User: A tryptophan flanked by histidines and charged side chains marks a site on a DUF4375 domain-containing protein from Paenibacillus. I want to understand what a 76-residue minibinder needs there.

Target: MKQTDISRADFDAVRDYDLGRACVEPVFRQIRGKSMAVKAEALAQLNEGQRAVCMFEILYRHAVNSPEEYYGWISHLLGQPNMWQEVLQGLEFFADTTLIPVLERSEIYLRERNLRLGRSWEDNKLTELARDNELRNAVGEQHREFQAAALQLLETIAAYIRRKPDEFVRFVD

Starting binder: MSELERLKEFAKHVAFTELGDPESEEELREIARRVERAIRELERKYGDEIPEELREVYEVFKLFVRLVEERLRRMR

Co-folded model of the target and the binder:
């Protein structure tokens, strides 16, 4: 299992909001633009903590910047049940009590909406928020809740890594 | 691959890959310029009457450019 090499000085200097990302960025460079099979193989080689950070960072990067991206990415994950469960399991690894409820409320809302409308997850498109006021208002609130909970989780992840750095990095002094 | 299929794949790529996981700010700007050119070509060719089969792609492109501009504004 490969760990990120970092000096102790560099590790101590990383901001808490950046630490999880810094620890897994080499994995992302390795898999960016690759097939789903290559991505799955790379993730399978990680320990449980590393996988949990990776699953969160993928979610965060794709979902945090706008309600449109949140809608599209959450709907994408819900259409891939294995990936959705991997995200939730990763959050459970960190004993999350704030982000999981936000994601589950979004799942309930979106699943009920799709059932009512006779839609599948692949019918959910980022461009819909501009033309559906009810959807835009609901997802807008969900996205704001996601942003707040995700910031708390970034700090939780950093604290975990600082308590157990050998699970994430190899110090090269 | 048809031109329509190429545009749909490009729209999916920018929405699901480049917006969430750009290699750098510079690369994100470059992709945005490519999308802006695609928007202008569609507008030059069709004016205000974008064909129905291209409307989703056109809306995705317009949304992508807006979201990139908002992201870059926050980074400054």
């Amino acid at each position: 299992m490969k760990q990120t090499d970092i000096s102790r000085a560099d590790f101590d200097a990383v901001r808490d909001y950046d630490l999880g990302r810094a620890c897994v960025e080499p994995v992302f460079r390795q898999i960016r633009g690759k097939s789903m099979a290559v991505k799955a193989e790379a993730l399978a080689q990680l320990n449980e903590g590393q996988r949990a950070v990776c699953m969160f960072e993928i979610l965060y990067r794709h979902a945090v910047n706008s309600p449109e991206e949140y809608y599209g990415w959450i709907s994408h994950l819900l259409g891939q049940p294995n990936m959705w469960q991997e995200v939730l399991q990763g959050l459970e690894f960190f004993a999350d009590t704030t982000l999981i409820p936000v994601l589950e409320r979004s799942e309930i809302y979106l699943r009920e909406r799709n059932l009512r409308l006779g839609r599948s997850w692949e019918d959910n498109k980022l461009t819909e928020l501009a033309r559906d006021n009810e959807l835009r208002n609901a997802v807008g609130e969900q996205h704001r809740e996601f942003q707040a909970a995700a910031l708390q989780l970034l700090e939780t992840i950093a604290a975990y890594i600082r308590r157990k750095p050998d699970e994430f990095v190899r110090f090269v002094d | 691959m048809s031109e329509l299929e190429r545009l749909k794949e490009f729209a999916k790529h920018v929405a699901f890959t480049e917006l969430g996981d750009p290699e750098s700010e510079e690369e994100l700007r470059e992709i945005a310029r490519r999308v802006e050119r695609a928007i202008r070509e569609l507008e030059r060719k069709y004016g205000d009457e974008i064909p129905e089969e291209l409307r989703e792609v056109y809306e995705v492109f317009k949304l992508f450019v807006r979201l990139v501009e908002e992201r870059l504004r926050r980074m400054r």

Model: The structures, and every verdict on whether an edit helps, hurts or preserves binding, are computed rather than measured. Each variant is made from and compared with the best design so far, the parent sequence.

User: Binder Glu23, in a loop, rests against target Arg32, and binder Arg66, in helix 3, forms a salt bridge with target Glu68. Would you expect E23K with R66E to destabilise the complex?

Model: Yes, the complex is likely destabilised, and severely. No reliable pose emerges. Both edits put like charges together, so repulsion is plausible, though neither can be blamed alone.

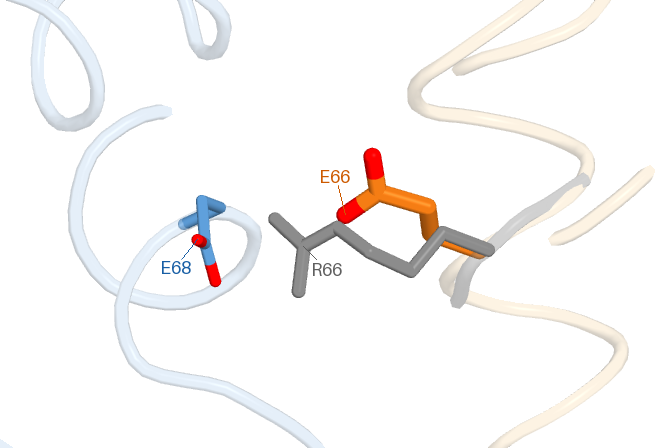
R66E near target Glu68, overlaid on the parent pose, with the old side chain gray, the new one orange and target residues blue. Dashes in these pictures mark polar contacts in a single prediction; the text follows the consensus of the predictions, so the two can differ.

User: In helix 3, Glu59 touches target Thr127 and pairs with Arg131, while binder Arg71 touches target Asn65 and pairs with Glu69. How would E59Y with R71E change engagement?

Model: Predicted engagement weakens greatly, and the binder cannot be placed with confidence. Removing one charge partner and reversing another probably spoils the electrostatic match.

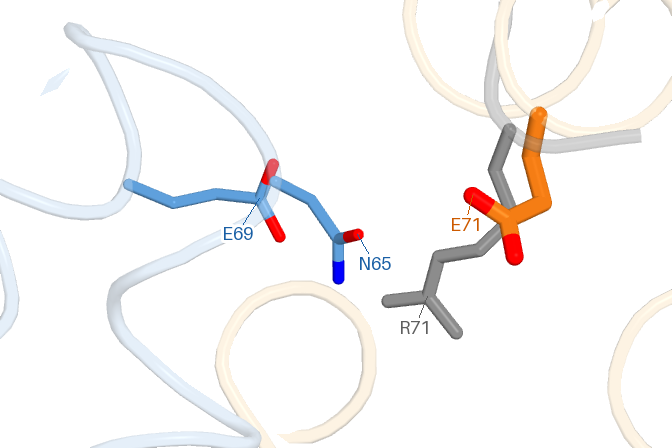
R71E overlaid on the parent pose, beside target Asn65 and Glu69.

User: Leu19, in binder helix 1, lies against target Glu69. Does L19G give better affinity than the parent sequence has?

Model: No, far poorer predicted affinity. The binder shifts, leaving Gly19 grazing target Trp73 and His76. Binder Arg74 gains packing against target Asn65, but contacts from Phe16, Asp21 and Glu23 to target His76, Arg61 and Arg32, respectively, disappear. Glycine probably removes a support and loosens the helix.

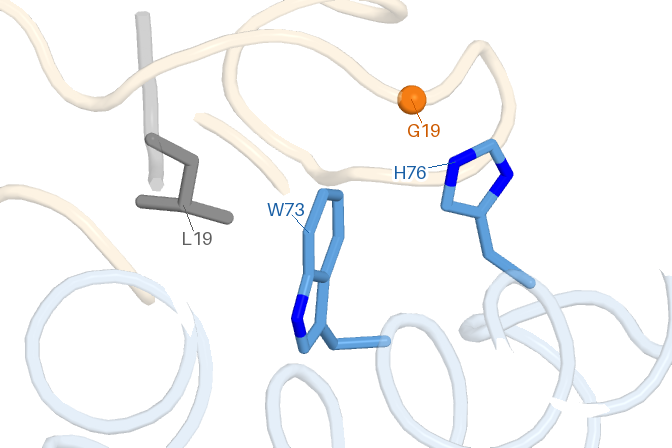
L19G with target Trp73 and His76, the old binder overlaid on the new pose.

User: Leu63, in helix 3, nestles among target Glu68, Leu126 and Thr127. Does L63R improve binding, or is it a liability?

Model: It's predicted to be a major liability, with no dependable pose. Despite the nearby glutamate, this spot seems to suit a nonpolar side chain better than a long, charged one.

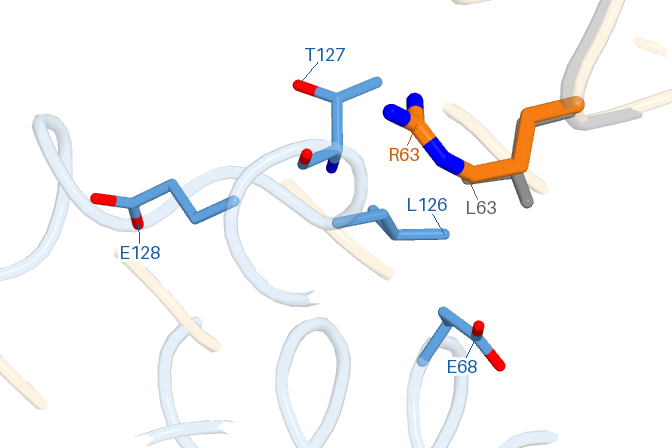
L63R overlaid on the parent pose, with target Glu68, Leu126, Thr127 and Glu128.

User: Describe the change in predicted affinity from R71K, which replaces the arginine contacting target Asn65 and Glu69.

Model: Predicted affinity falls sharply, although lysine keeps both contacts. Elsewhere, binder Phe16 loses its backbone hydrogen bond to target His62, and binder Leu19 leaves target Glu69. Binder Asp21 trades target Arg61 for Gly33 and Lys39, and binder Val60 meets target Thr127. Arginine's broad tip may help seat the binder, but the contacts don't clearly explain so large a drop.

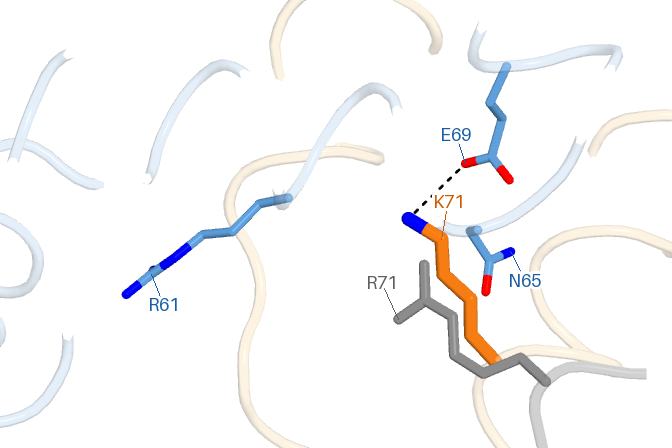
R71K with target Arg61, Asn65 and Glu69.

User: Binder Arg66 pairs with target Glu68, and its neighbour Leu67 leans on target Glu68 and Glu69. Would you expect R66Q with L67Y to destabilise the complex?

Model: Yes, it is likely destabilised. In a different pose, Gln66 touches target Lys125 and Leu126, hydrogen-bonding to the latter's backbone. Tyr67 touches Leu126 too, and contacts target His62, Glu69 and Trp73 with hydrogen bonds to their backbones. The larger ring may not fit the original arrangement, though the edits aren't separated.

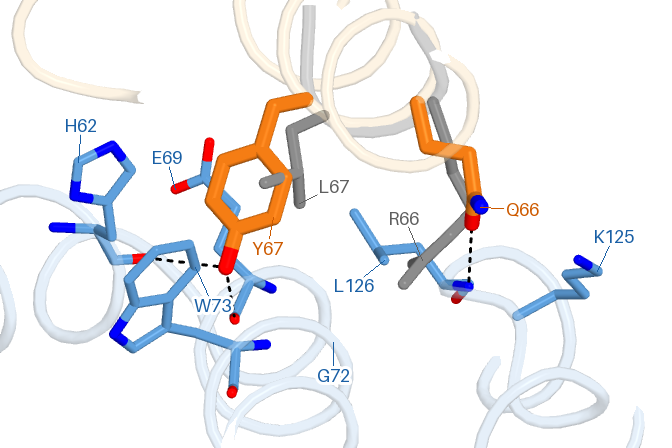
L67Y and R66Q with target His62, Glu69, Trp73, Lys125 and Leu126, the old binder overlaid on the new pose.

User: Phe16, in helix 1, sits against target Trp73 and His76, and its backbone hydrogen-bonds to His62. How would F16I change engagement?

Model: It weakens modelled engagement. Of those partners, Ile16 keeps only Trp73. A flat ring probably covers this aromatic patch better than a branched side chain.

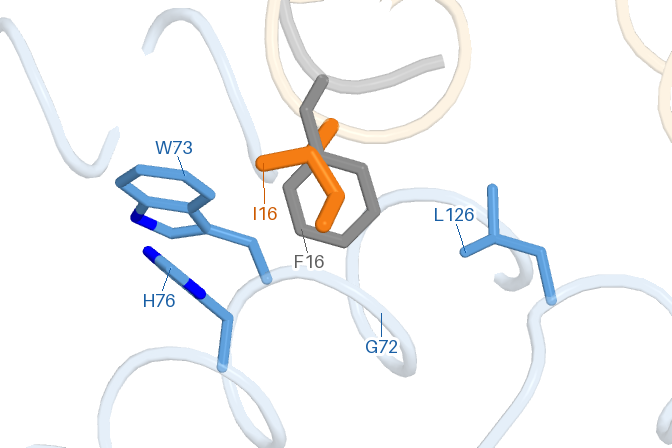
F16I with target Gly72, Trp73, His76 and Leu126.

User: Binder Glu23 touches target Arg32, and binder Glu59 contacts target Thr127 and Arg131. Does E23Y with E59N give better affinity than the parent sequence has?

Model: No, much poorer predicted affinity, and no trustworthy pose. Each edit removes a negative charge beside a target arginine, which may be the cost, but their shares are unknown.

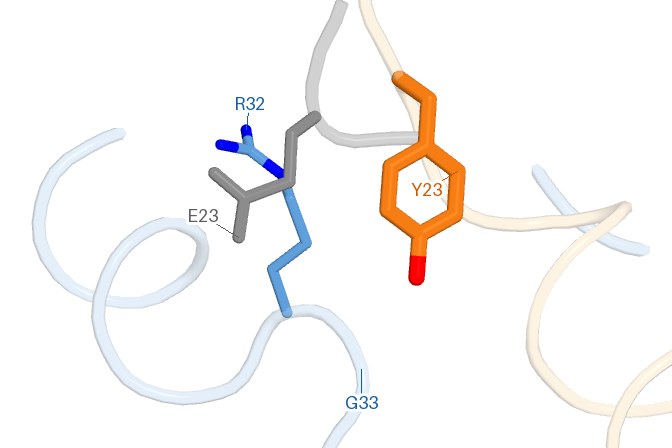
E23Y with target Arg32 and Gly33.

User: Binder Arg66 pairs with target Glu68, and Arg74, late in helix 3, hydrogen-bonds to the backbone of target Asn65. Does R66K with R74P improve binding, or is it a liability?

Model: Neither; it's predicted to be about neutral, and the parent sequence stays. Neither new residue holds a consistent target contact, suggesting that both original interactions are dispensable. Proline may be tolerated because the chain ends so soon afterwards.

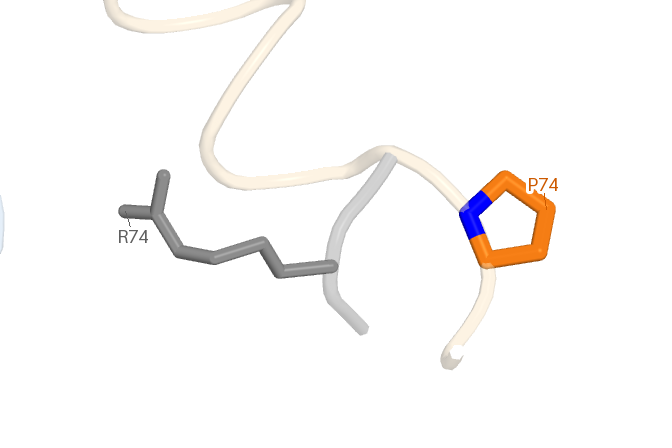
R74P, the old binder overlaid on the new pose, with no target residue close enough to draw.

User: Asp21, in helix 1, lies against target Arg32 and forms salt bridges with it and Arg61. Describe the change in predicted affinity from D21T.

Model: Predicted affinity falls steeply. Thr21 still touches Arg32 but makes neither bridge. Binder Glu23 switches from Arg32 to Arg61, and binder Arg71 loses its bridge to target Glu69. This basic patch apparently favors a negative charge at position 21.

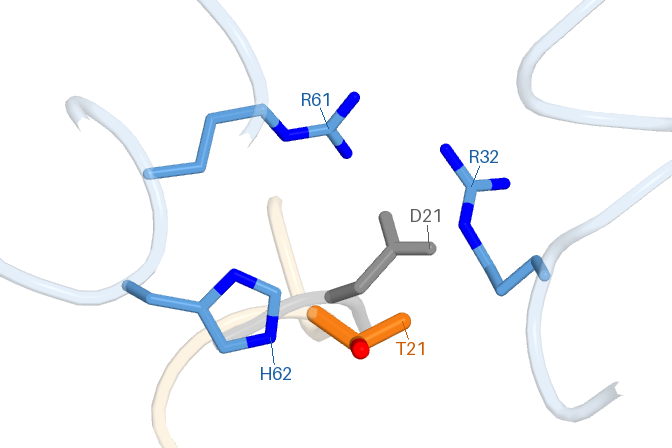
D21T with target Arg32, Arg61 and His62.

User: Thr17, in helix 1, has no lasting contact with the target. Would you expect T17V to destabilise the complex?

Model: No, the complex is likely stabilised by a large margin, and T17V joins the parent sequence. Val17 settles against Gly33 in a target loop, and binder Val60 meets target Thr127. Replacing a hydroxyl with a methyl probably eases burial and favors the helix. The gain comes despite binder Glu23 approaching the like-charged target Glu25, and binder Phe16, Asp21 and Glu56 losing polar links to target His62, Arg61 and Lys125, respectively.

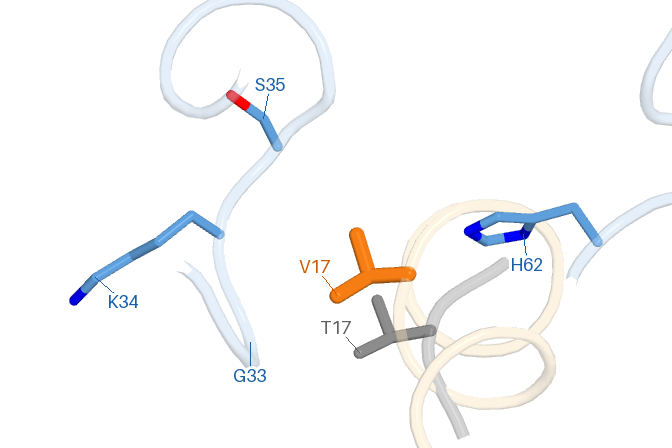
T17V with target Gly33, Lys34, Ser35 and His62.

User: Binder Glu59 now only brushes target Thr127. How would E59P change engagement?

Model: It greatly weakens predicted engagement, leaving no convincing pose. With so little contact to lose, the likelier cause is proline disrupting helix 3, which carries much of the interface.

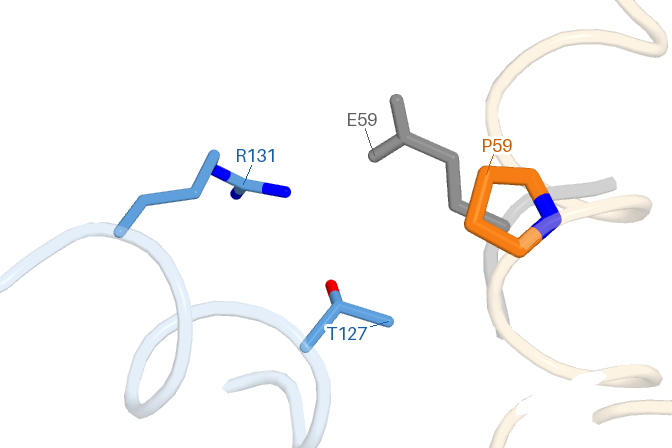
E59P with target Thr127 and Arg131.

User: In helix 3, Leu54 makes no regular target contact, while Val60 rests on target Thr127. Does L54F with V60T give better affinity than the parent sequence has?

Model: Yes, better predicted affinity, and both edits carry forward. Phe54 makes no regular contact either, and Thr60 only skims Thr127, so the contacts don't explain the gain. Neither edit can be credited alone.

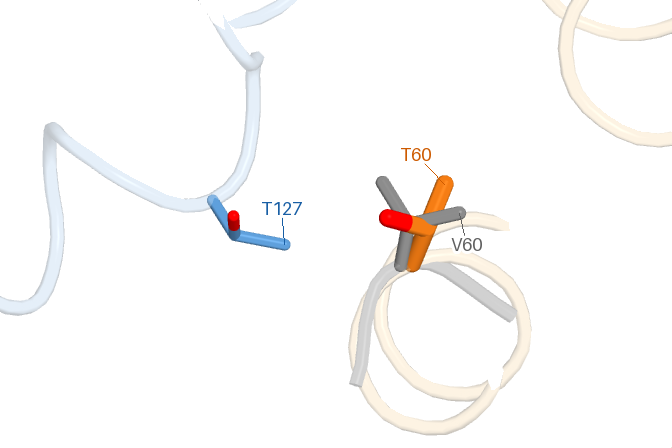
V60T with target Thr127.

User: Ala15, in helix 1, lightly touches target His62, and Phe64, in helix 3, grazes target Leu126. Does A15R with F64Y improve binding, or is it a liability?

Model: It's a predicted liability. Arg15 reaches target Gly72 and Leu126, hydrogen-bonding to the glycine's backbone, while Tyr64 remains marginal. Binder Asp21 gains a bridge to target Arg32, but it and Val17 lose their hold on target Gly33, and binder Glu56 loses a bridge to target Arg131. Those losses may outweigh the additions.

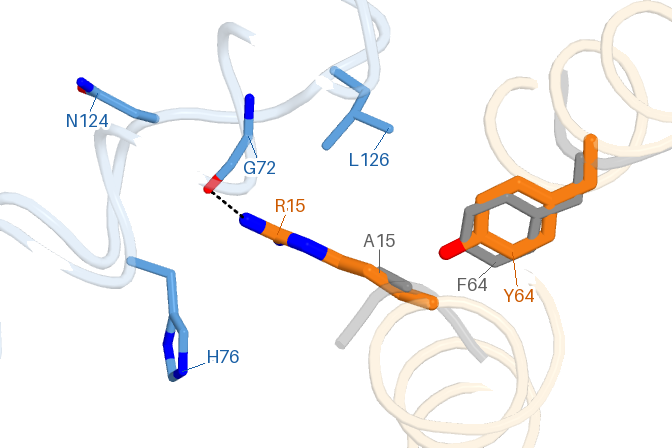
A15R and F64Y with target Gly72, His76, Asn124 and Leu126.

User: Glu49 lies in a binder loop without a stable target contact. Describe the change in predicted affinity from E49N.

Model: Predicted affinity holds roughly steady, and the edit isn't kept. Asn49 also stays off the target, which probably explains the indifference. Binder Asp21 regains its bridge to target Arg61 and binder Glu23 moves away from target Glu25, without evident benefit.

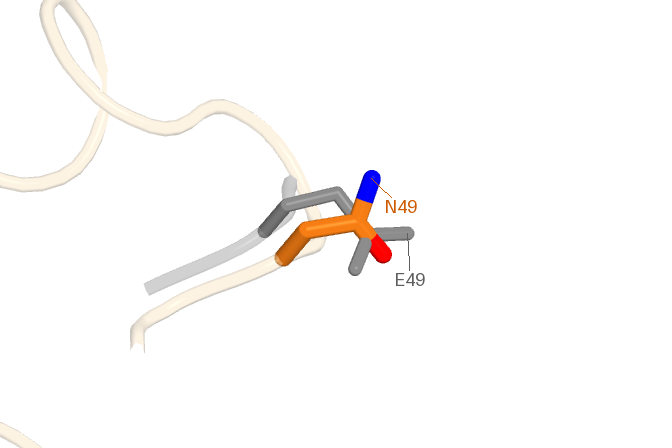
E49N, with no target residue near enough to show.

User: Pro22, in the loop after helix 1, also lacks a persistent target contact. Would you expect P22A to destabilise the complex?

Model: No, it is likely stabilised, and P22A is kept. Ala22 makes no persistent contact itself, but binder Val17 now also reaches target Lys34. A less constrained loop may let nearby residues settle more closely.

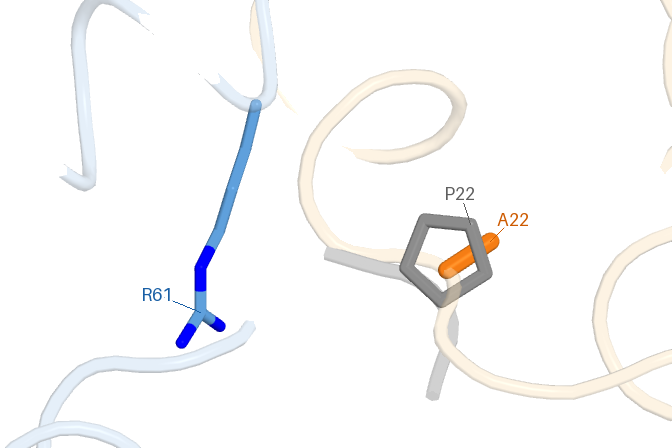
P22A with target Arg61.

User: Which design comes out best overall?

Model: The one carrying T17V, P22A, L54F and V60T. It has a confidently modelled interface and is predicted to bind far better than the starting binder.

Its sequence: MSELERLKEFAKHVAFVELGDAESEEELREIARRVERAIRELERKYGDEIPEEFREVYETFKLFVRLVEERLRRMR

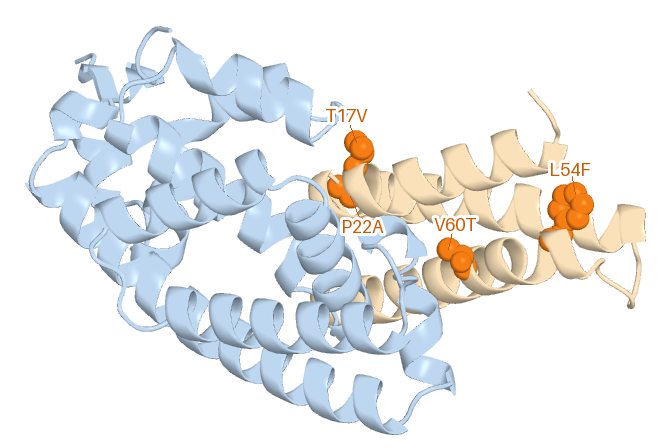
The whole final complex, with the target pale blue, the binder pale orange and side chains that differ from the start as orange spheres.

User: What does this target want from a binder?

Model: The predictions favor nonpolar anchors bordered by matching charges. On helix 1, that means an aromatic Phe16 against target Gly72, Trp73 and His76, a small nonpolar Val17 against target Gly33 and Lys34, and Leu19 against target Glu69. Acidic residues suit the adjoining basic patch: binder Asp21 ends up paired with target Lys39, binder Glu23 with target Arg32 and Arg61, and binder Glu27 with target Arg32. Alanine is preferred to proline at binder position 22.

On helix 3, they favor Leu63 against target Glu68, Leu126 and Thr127, and arginine over lysine at position 71, beside target Asn65. The best design also keeps Leu67 against the target's Glu68 and Glu69, and Glu56 paired with target Arg131. Binder Phe54 and Thr60 are supported only as a pair, while the contacts of binder Arg66 and Arg74 look optional.

The predictions argue against shrinking the helix 1 anchors, putting arginine at position 63, stripping acids from beside the target's basic residues, facing its glutamates with more acid, or placing proline well inside helix 3.